The target was the SLH domain-containing protein of Candidatus Carbobacillus altaicus, possibly a single domain of it.

Target sequence: MSGTSPGFFRPNDQVTREQAAIMIARAMNLKLPATPDAARATLAKVFVDTNQMNVYALPAIAAVYKAGLMEGSPLDPNAKKTMYAFNPRASITRAEMAVILQKMMIQMKKLPKQ

Starting nanobody (VHH), numbered sequentially along the chain: QVQLQESGGGLVAAGGSLRLSCAASGNIIRLFDFGWYRQAPGKERELVASISTGGTTNYADSVKGRFTISRDNAKNTVYLAMASLKPEDTAVYYCAAFLGLFDPSGRLVGGFVDYWGQGTQVTVSS

Modelled complex:
């Protein structure tokens, strides 16, 4: 489908999870925390890996998490209570992105357009 | 869930004009960046024009000044106006909806494309 020629956008190029958060927050026009520090404080209550998030991505990650559009992986999937890893530098898969896109479209329709 | 339907292709003489349309289902056009891609026989599919959710446009050098991409969010439709057509513009043209990653100059440098139209043939005769 897409080529690998220099200078051309290639569909399905690798996108990290924090880049996806930026793209999603922009697409949904989500309200962002006022500062990266405010975003980190919120995220640190849930995620163990906020120090691996780029500063420019922190507000978008916080926004997509608050909107329920992206989630993390539990550190202990068998525990009833656990912290999570967001994995900001991991590549997002097509399957993961498809799930997020579905959630985005559902949220757009929560107002009375059923 | 998202379906894209291109229209407006056909046979046109060199120097002529066509306007392609891409209708998006689901009233979701404002969520996505859009691009027009083309694929000539034996060649890779290439992006020729893109338009962001905010209206910022980008063009391949080969079509700059001749093609214009636009969007009408109220009609859930994206357009590609093609003027001064050349035989080398002959290709199947595809509409795509994607979430783009943009550099500070507004150039599309990455993104994720999950929705494609079926394509519409444009043939430019000499």

All structures and binding outcomes here were predicted by computer, and none was measured.

The first step made G111A and F112V in the binder's CDR3. G111 had grazed target F9, N12, V15 and M23, while F112 had packed against target R94 and M97. Relative to the starting design, predicted binding deteriorated. The variant could not be placed reliably, though valine plausibly covered less of the target than the aromatic ring had. The starting design was retained.

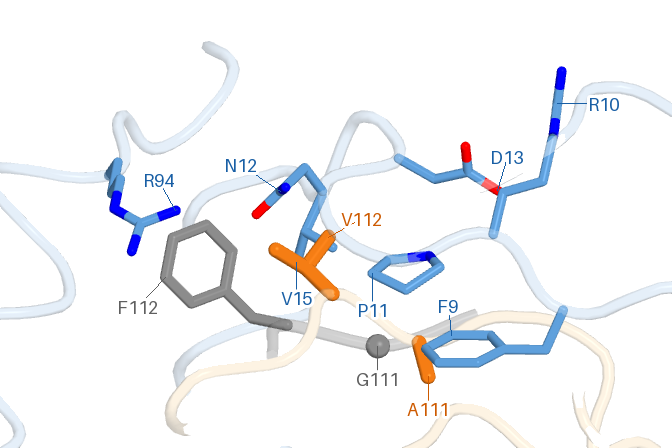
G111A and F112V, laid onto the earlier pose near target F9, V15 and R94, with old side chains gray, new ones orange and target residues blue. Only one of the repeated predictions is pictured each time, with dashes for its possible hydrogen bonds; the description keeps to bonds found in a majority of the models.

The next step combined L99F and G111V in CDR3. L99 had rested on target M23, M97 and L101, and G111 had lightly touched the patch around target F9. Applied to the best design so far, the pair strongly disfavored binding in the model and was discarded. No dependable pose emerged; a rigid ring may have fitted poorly where leucine met the target's helices.

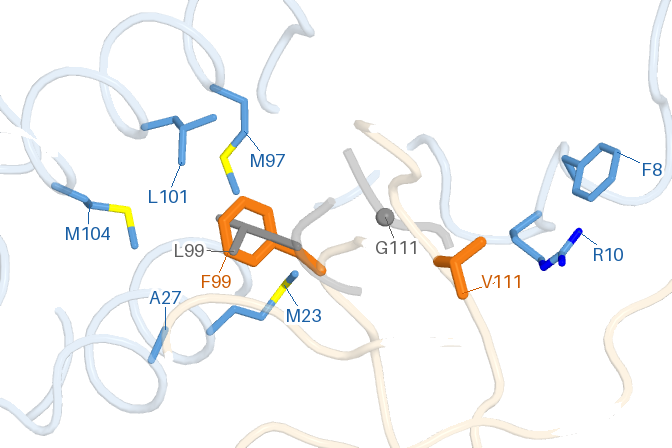
L99F and G111V with target M23, M97 and L101.

S52Q in CDR2 was tested with F102W in CDR3. S52 had made no lasting contact, whereas F102 had lain against target R26. The changes made the nanobody a much poorer predicted binder and were dropped. Its placement was uncertain. Both side chains grew, so crowding was possible, but neither could be singled out.

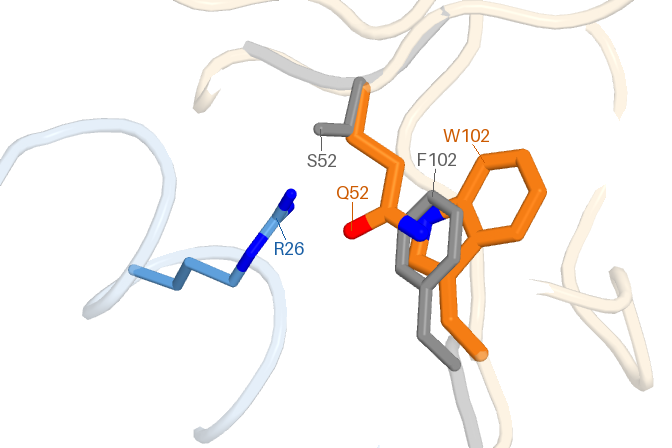
S52Q and F102W, laid onto the earlier pose beside target R26.

D33V in CDR1 came with L108F in CDR3. D33 had formed a salt bridge with target R26, and L108 had packed against target F9. Against the best design so far, the pair was predicted to leave a far poorer binder and was rejected. No binding geometry was well supported, but valine could not pair with arginine's charge, a likely cost.

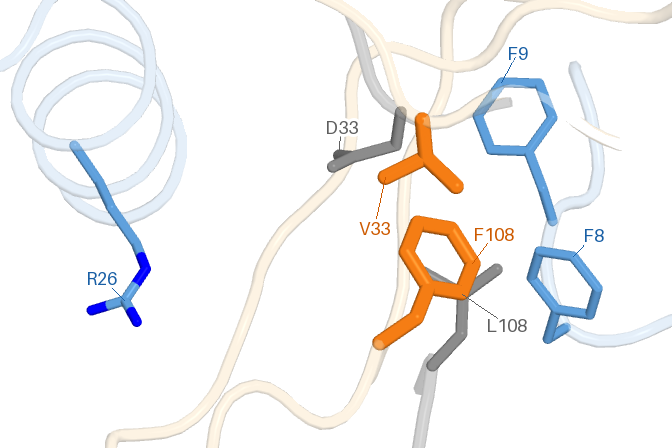
D33V and L108F with target F9 and R26.

V109L and G111A followed, both in CDR3. V109 had only brushed target F9, and G111 had sat loosely against the same region. Together they produced much looser predicted binding and were not kept. The pose was unresolved, and the slight original contacts did not explain so large a loss.

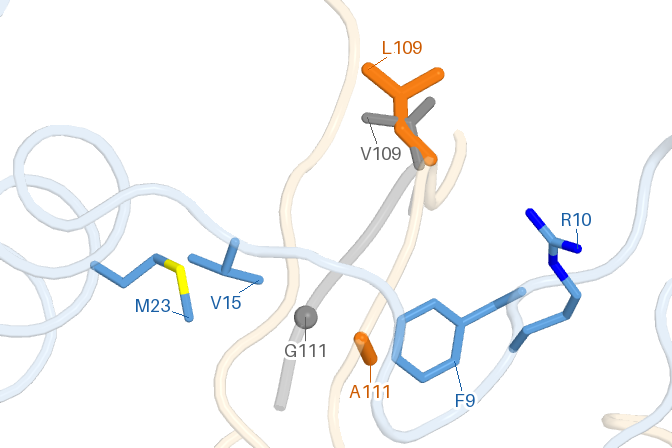
V109L and G111A, laid onto the earlier pose near target F9, V15 and M23.

The next step introduced G100R and L101I in CDR3. G100 had grazed target M23 and R26, and binder L101 had packed against target Q19 and M23. As modelled, the changes severely impaired binding and were set aside. The model found no reliable arrangement. Arginine may have brought unwelcome bulk and positive charge close to target R26.

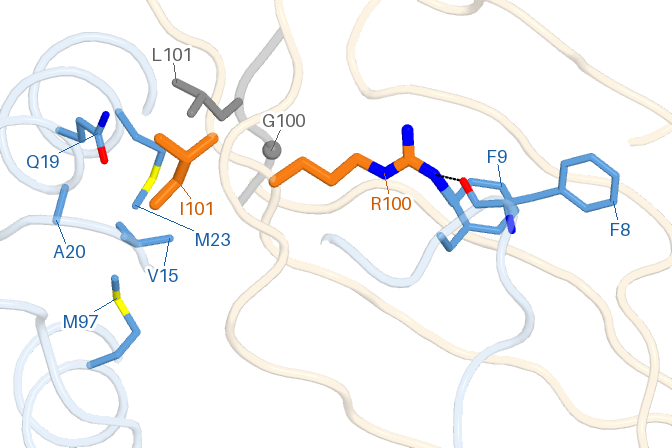
G100R and L101I with target Q19, M23 and M97.

L31I in CDR1 was paired with G111A. L31 had contacted target M28, M104 and M108, while G111 had skimmed target F9 and its neighbors. Relative to the best design so far, predicted binding deteriorated sharply, and the pair was dropped. No trustworthy pose was obtained. G111A had now appeared in several losing variants, but never alone, so its share remained unknown.

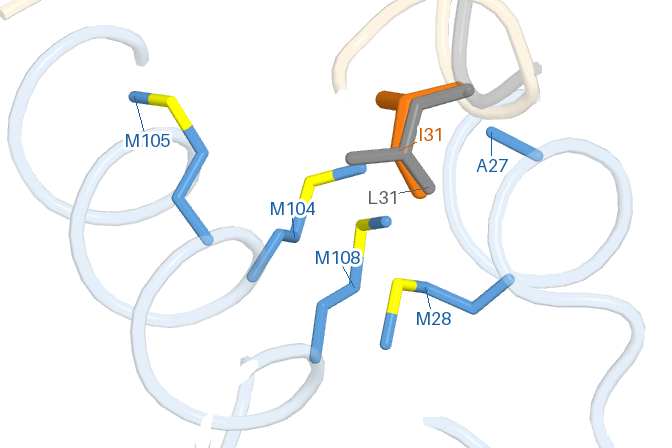
L31I, laid onto the earlier pose beside target M28, M104 and M108.

S52L in CDR2 was combined with L99I in CDR3. S52 had lacked a steady partner, and L99 had been seated on target M23, M97 and L101. The changes strongly disfavored predicted binding and were discarded. The complex was poorly defined. Isoleucine preserved size and hydrophobicity, so leucine's particular shape may have mattered, although S52L could also have been responsible.

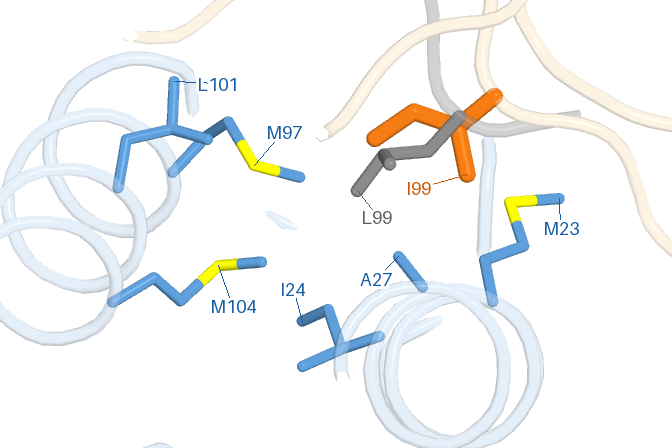
L99I with target M23, M97 and L101.

I28M in CDR1 accompanied V113Q in CDR3. I28 had packed against target M105, and V113 against target F9 and P11. The pair made the nanobody a far poorer binder in the model and was rejected. It could not be positioned with confidence, but a polar amide seemed ill suited to the nonpolar rings that valine had touched.

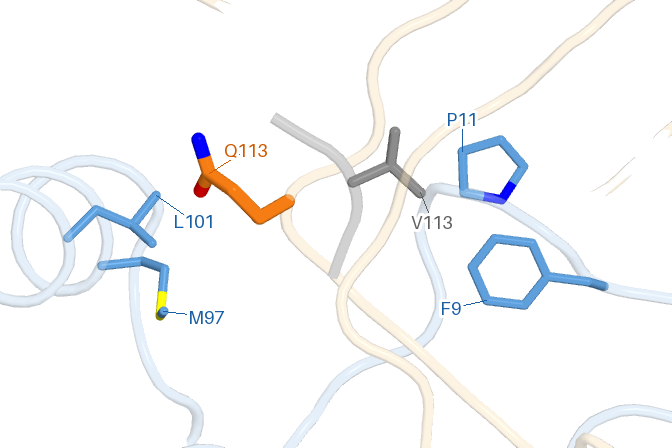
V113Q with target F9 and P11.

G111F and D114L were then made in CDR3. G111 had barely reached the target F9 region, while D114 had formed a salt bridge with target R94 and packed against target L101. Against the best design so far, the pair was predicted to leave a far better binder, and both changes were carried forward.

F111 packed against target F9 and P11. L114 gave up the salt bridge but kept the contact with target L101, and its backbone, like that of V113, hydrogen-bonded to target R94. Binder L101 gained target I22, whereas L99 lost target L101 and V113 lost target P11. The ring may have reached a surface that alanine and valine could not, and leucine probably suited its nonpolar neighbor. The contributions were not separated.

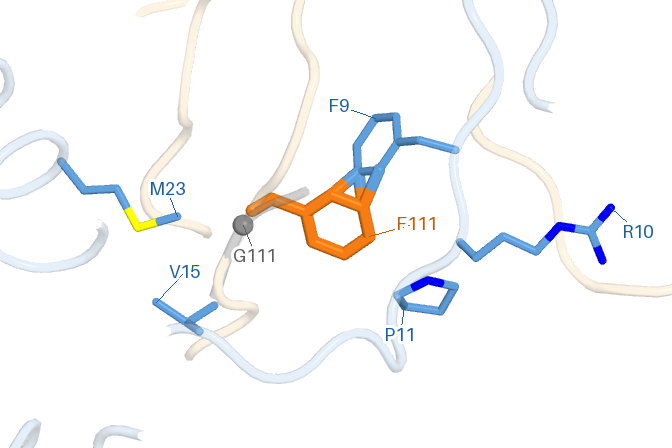
G111F with target F9, P11 and V15.

The next step added L108E and F112S to this design's CDR3. L108 had rested on target F9, and F112 on target V15, I92, R94 and M97. Compared with the best design so far, they produced much looser predicted binding and were not kept. No credible pose resulted. Both put polar groups at largely nonpolar contacts, and serine, like valine earlier, probably left the ring's space unfilled.

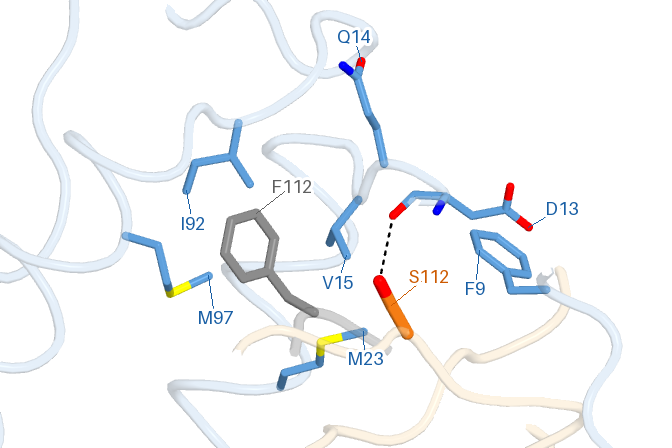
F112S with target V15, I92 and M97.

R30F in CDR1 was tested with L101F in CDR3. R30 had just brushed target M108, and binder L101 had fitted against target Q19, I22 and M23. As modelled, the pair greatly impaired binding and was dropped. The placement was unreliable. Together with the earlier isoleucine variant, this hinted that the helix there preferred leucine's shape, though neither change was isolated.

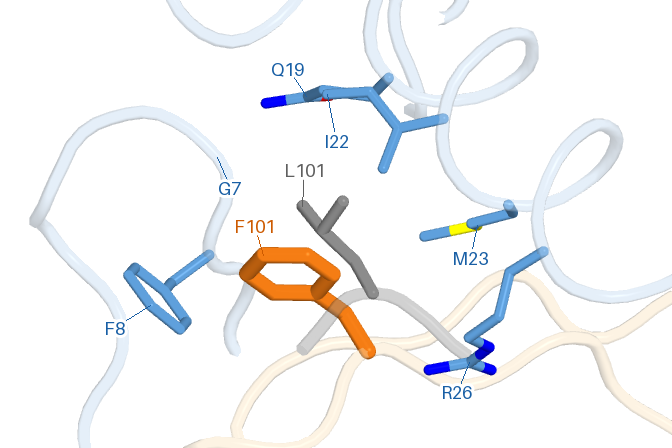
L101F with target Q19, I22 and M23.

L99A and V113A shortened side chains in CDR3. L99 had packed against target M23 and M97, and V113 had hydrogen-bonded to target R94 through its backbone. Relative to the best design so far, predicted binding deteriorated steeply, and the changes were discarded. No pose was convincing. Alanine could in principle keep a backbone bond, so lost nonpolar bulk was the likelier cause.

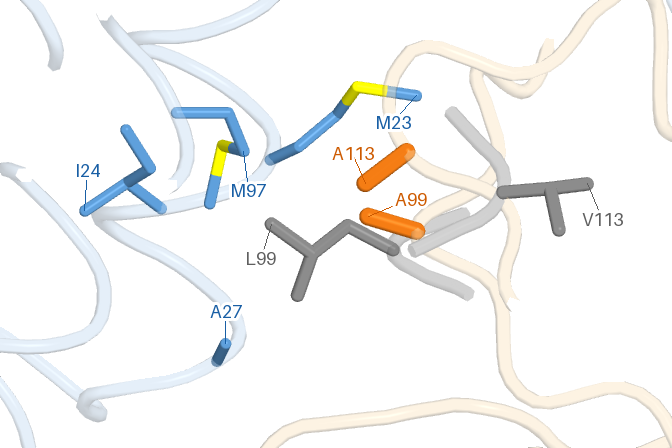
L99A and V113A with target M23, A27 and M97.

L31Y and D33L were made together in CDR1. L31 had touched target M108, and D33 had been salt-bridged to target R26. Applied to the best design so far, they disfavored predicted binding and were rejected. Y31 packed against target M108 and L111, but L33 found no steady partner. The pose shifted, with binder F32 moving from target L101 to M108, L99 losing target M97 and F112 losing target I92. As with D33V, removal of the salt bridge probably contributed.

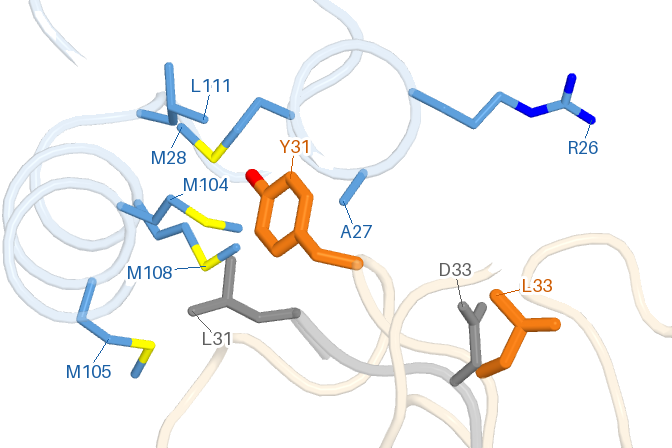
L31Y and D33L with target R26, M108 and L111.

L31T in CDR1 was combined with Y115F in CDR3. L31 had packed against target M108, while Y115 had only grazed target L101. The pair made the nanobody a better predicted binder than the best design so far, and both changes were carried forward.

T31 contacted target A27 and M108, and F115 packed against target L101. Binder F32 exchanged target L101 for M104 and M108, R30 reached target Q114, and V113 lost its backbone bond to target R94. The smaller threonine may have let CDR1 settle closer, while removing tyrosine's hydroxyl probably suited the nonpolar surface. Either could have driven the gain.

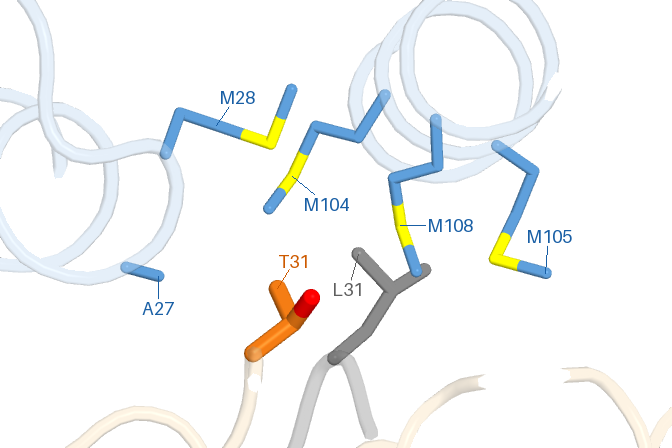
L31T with target A27, M104 and M108.

G100N and F111R were next introduced in CDR3. G100 had lightly touched target M23 and R26, and F111 had packed against target P11. Against the best design so far, they were predicted to leave a much poorer binder and were dropped. N100 only brushed target M23, and R111 merely skimmed target F8, F9 and D13. The pose moved, costing binder T53 its hydrogen bond to target R26 and L99 its contact with target M97. Arginine was probably a poor substitute for a ring lying on proline.

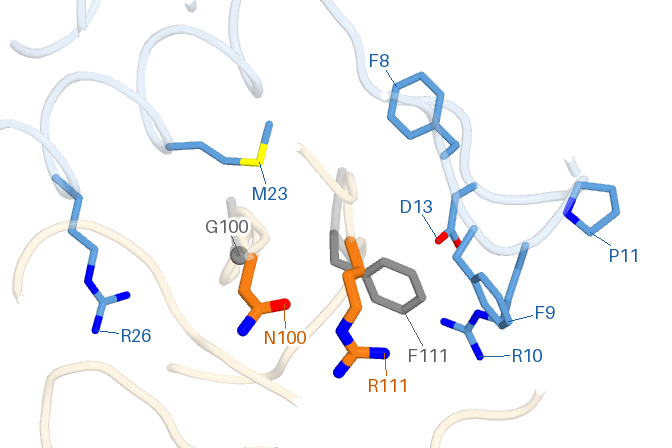
G100N and F111R with target F9, P11, D13 and M23.

G100P was paired with V113G in CDR3. G100 had grazed target M23 and R26, and V113 now rested on target P11. Compared with the best design so far, the pair produced far looser predicted binding and was not kept. P100 barely met target M23, and G113 made no lasting contact. The pose shifted, again separating binder T53 from target R26 and L99 from target M97. Since arginine, asparagine and proline all accompanied losses, position 100 may have needed glycine's small size or flexibility.

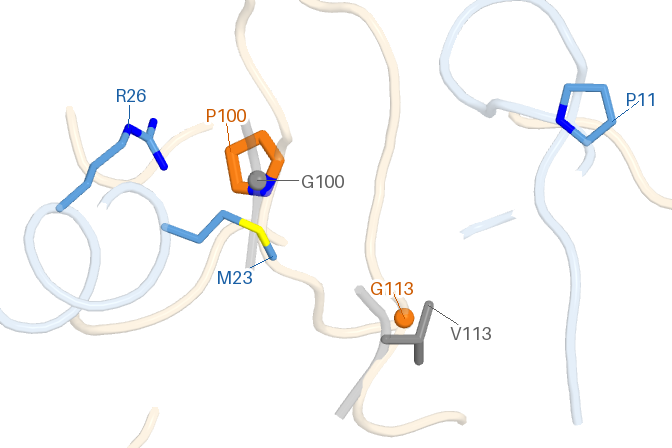
G100P and V113G with target P11, M23 and R26.

The best design overall carried L31T, G111F, D114L and Y115F. It was predicted to bind far better than the starting nanobody, with a confidently modelled interface.

Final sequence: QVQLQESGGGLVAAGGSLRLSCAASGNIIRTFDFGWYRQAPGKERELVASISTGGTTNYADSVKGRFTISRDNAKNTVYLAMASLKPEDTAVYYCAAFLGLFDPSGRLVGFFVLFWGQGTQVTVSS

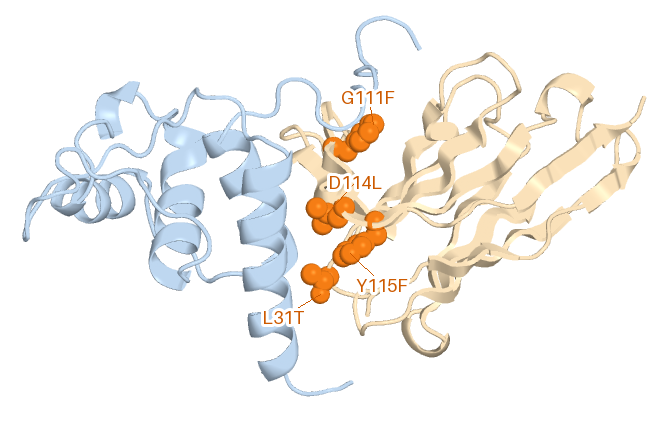
The final complex, with the target pale blue, the binder pale orange and side chains differing from the start as orange spheres.

The predictions favored a largely hydrophobic CDR3. Binder leucines at 99 and 101 covered the target's helical surface at M23, M97, Q19 and I22. F111 and V113 lay on the target's loop at P11, F112 spanned target N12, V15, I92, R94 and M97, and nonpolar L114 and F115 met target L101. In CDR1, I28, a small residue at 31 and aromatic F32 suited the patch formed by target A27, M104, M105 and M108. Target R26 was best served by an acid at binder 33, a hydrogen bond from T53 and packing from F102, while framework E44 paired with target R10.

The predictions disfavored variants that removed the acid at binder 33, replaced G100, reshaped the leucines at 99 and 101, or put small or polar side chains at 111 to 113. Because every change was tested in a pair, these preferences remained inferences about individual positions.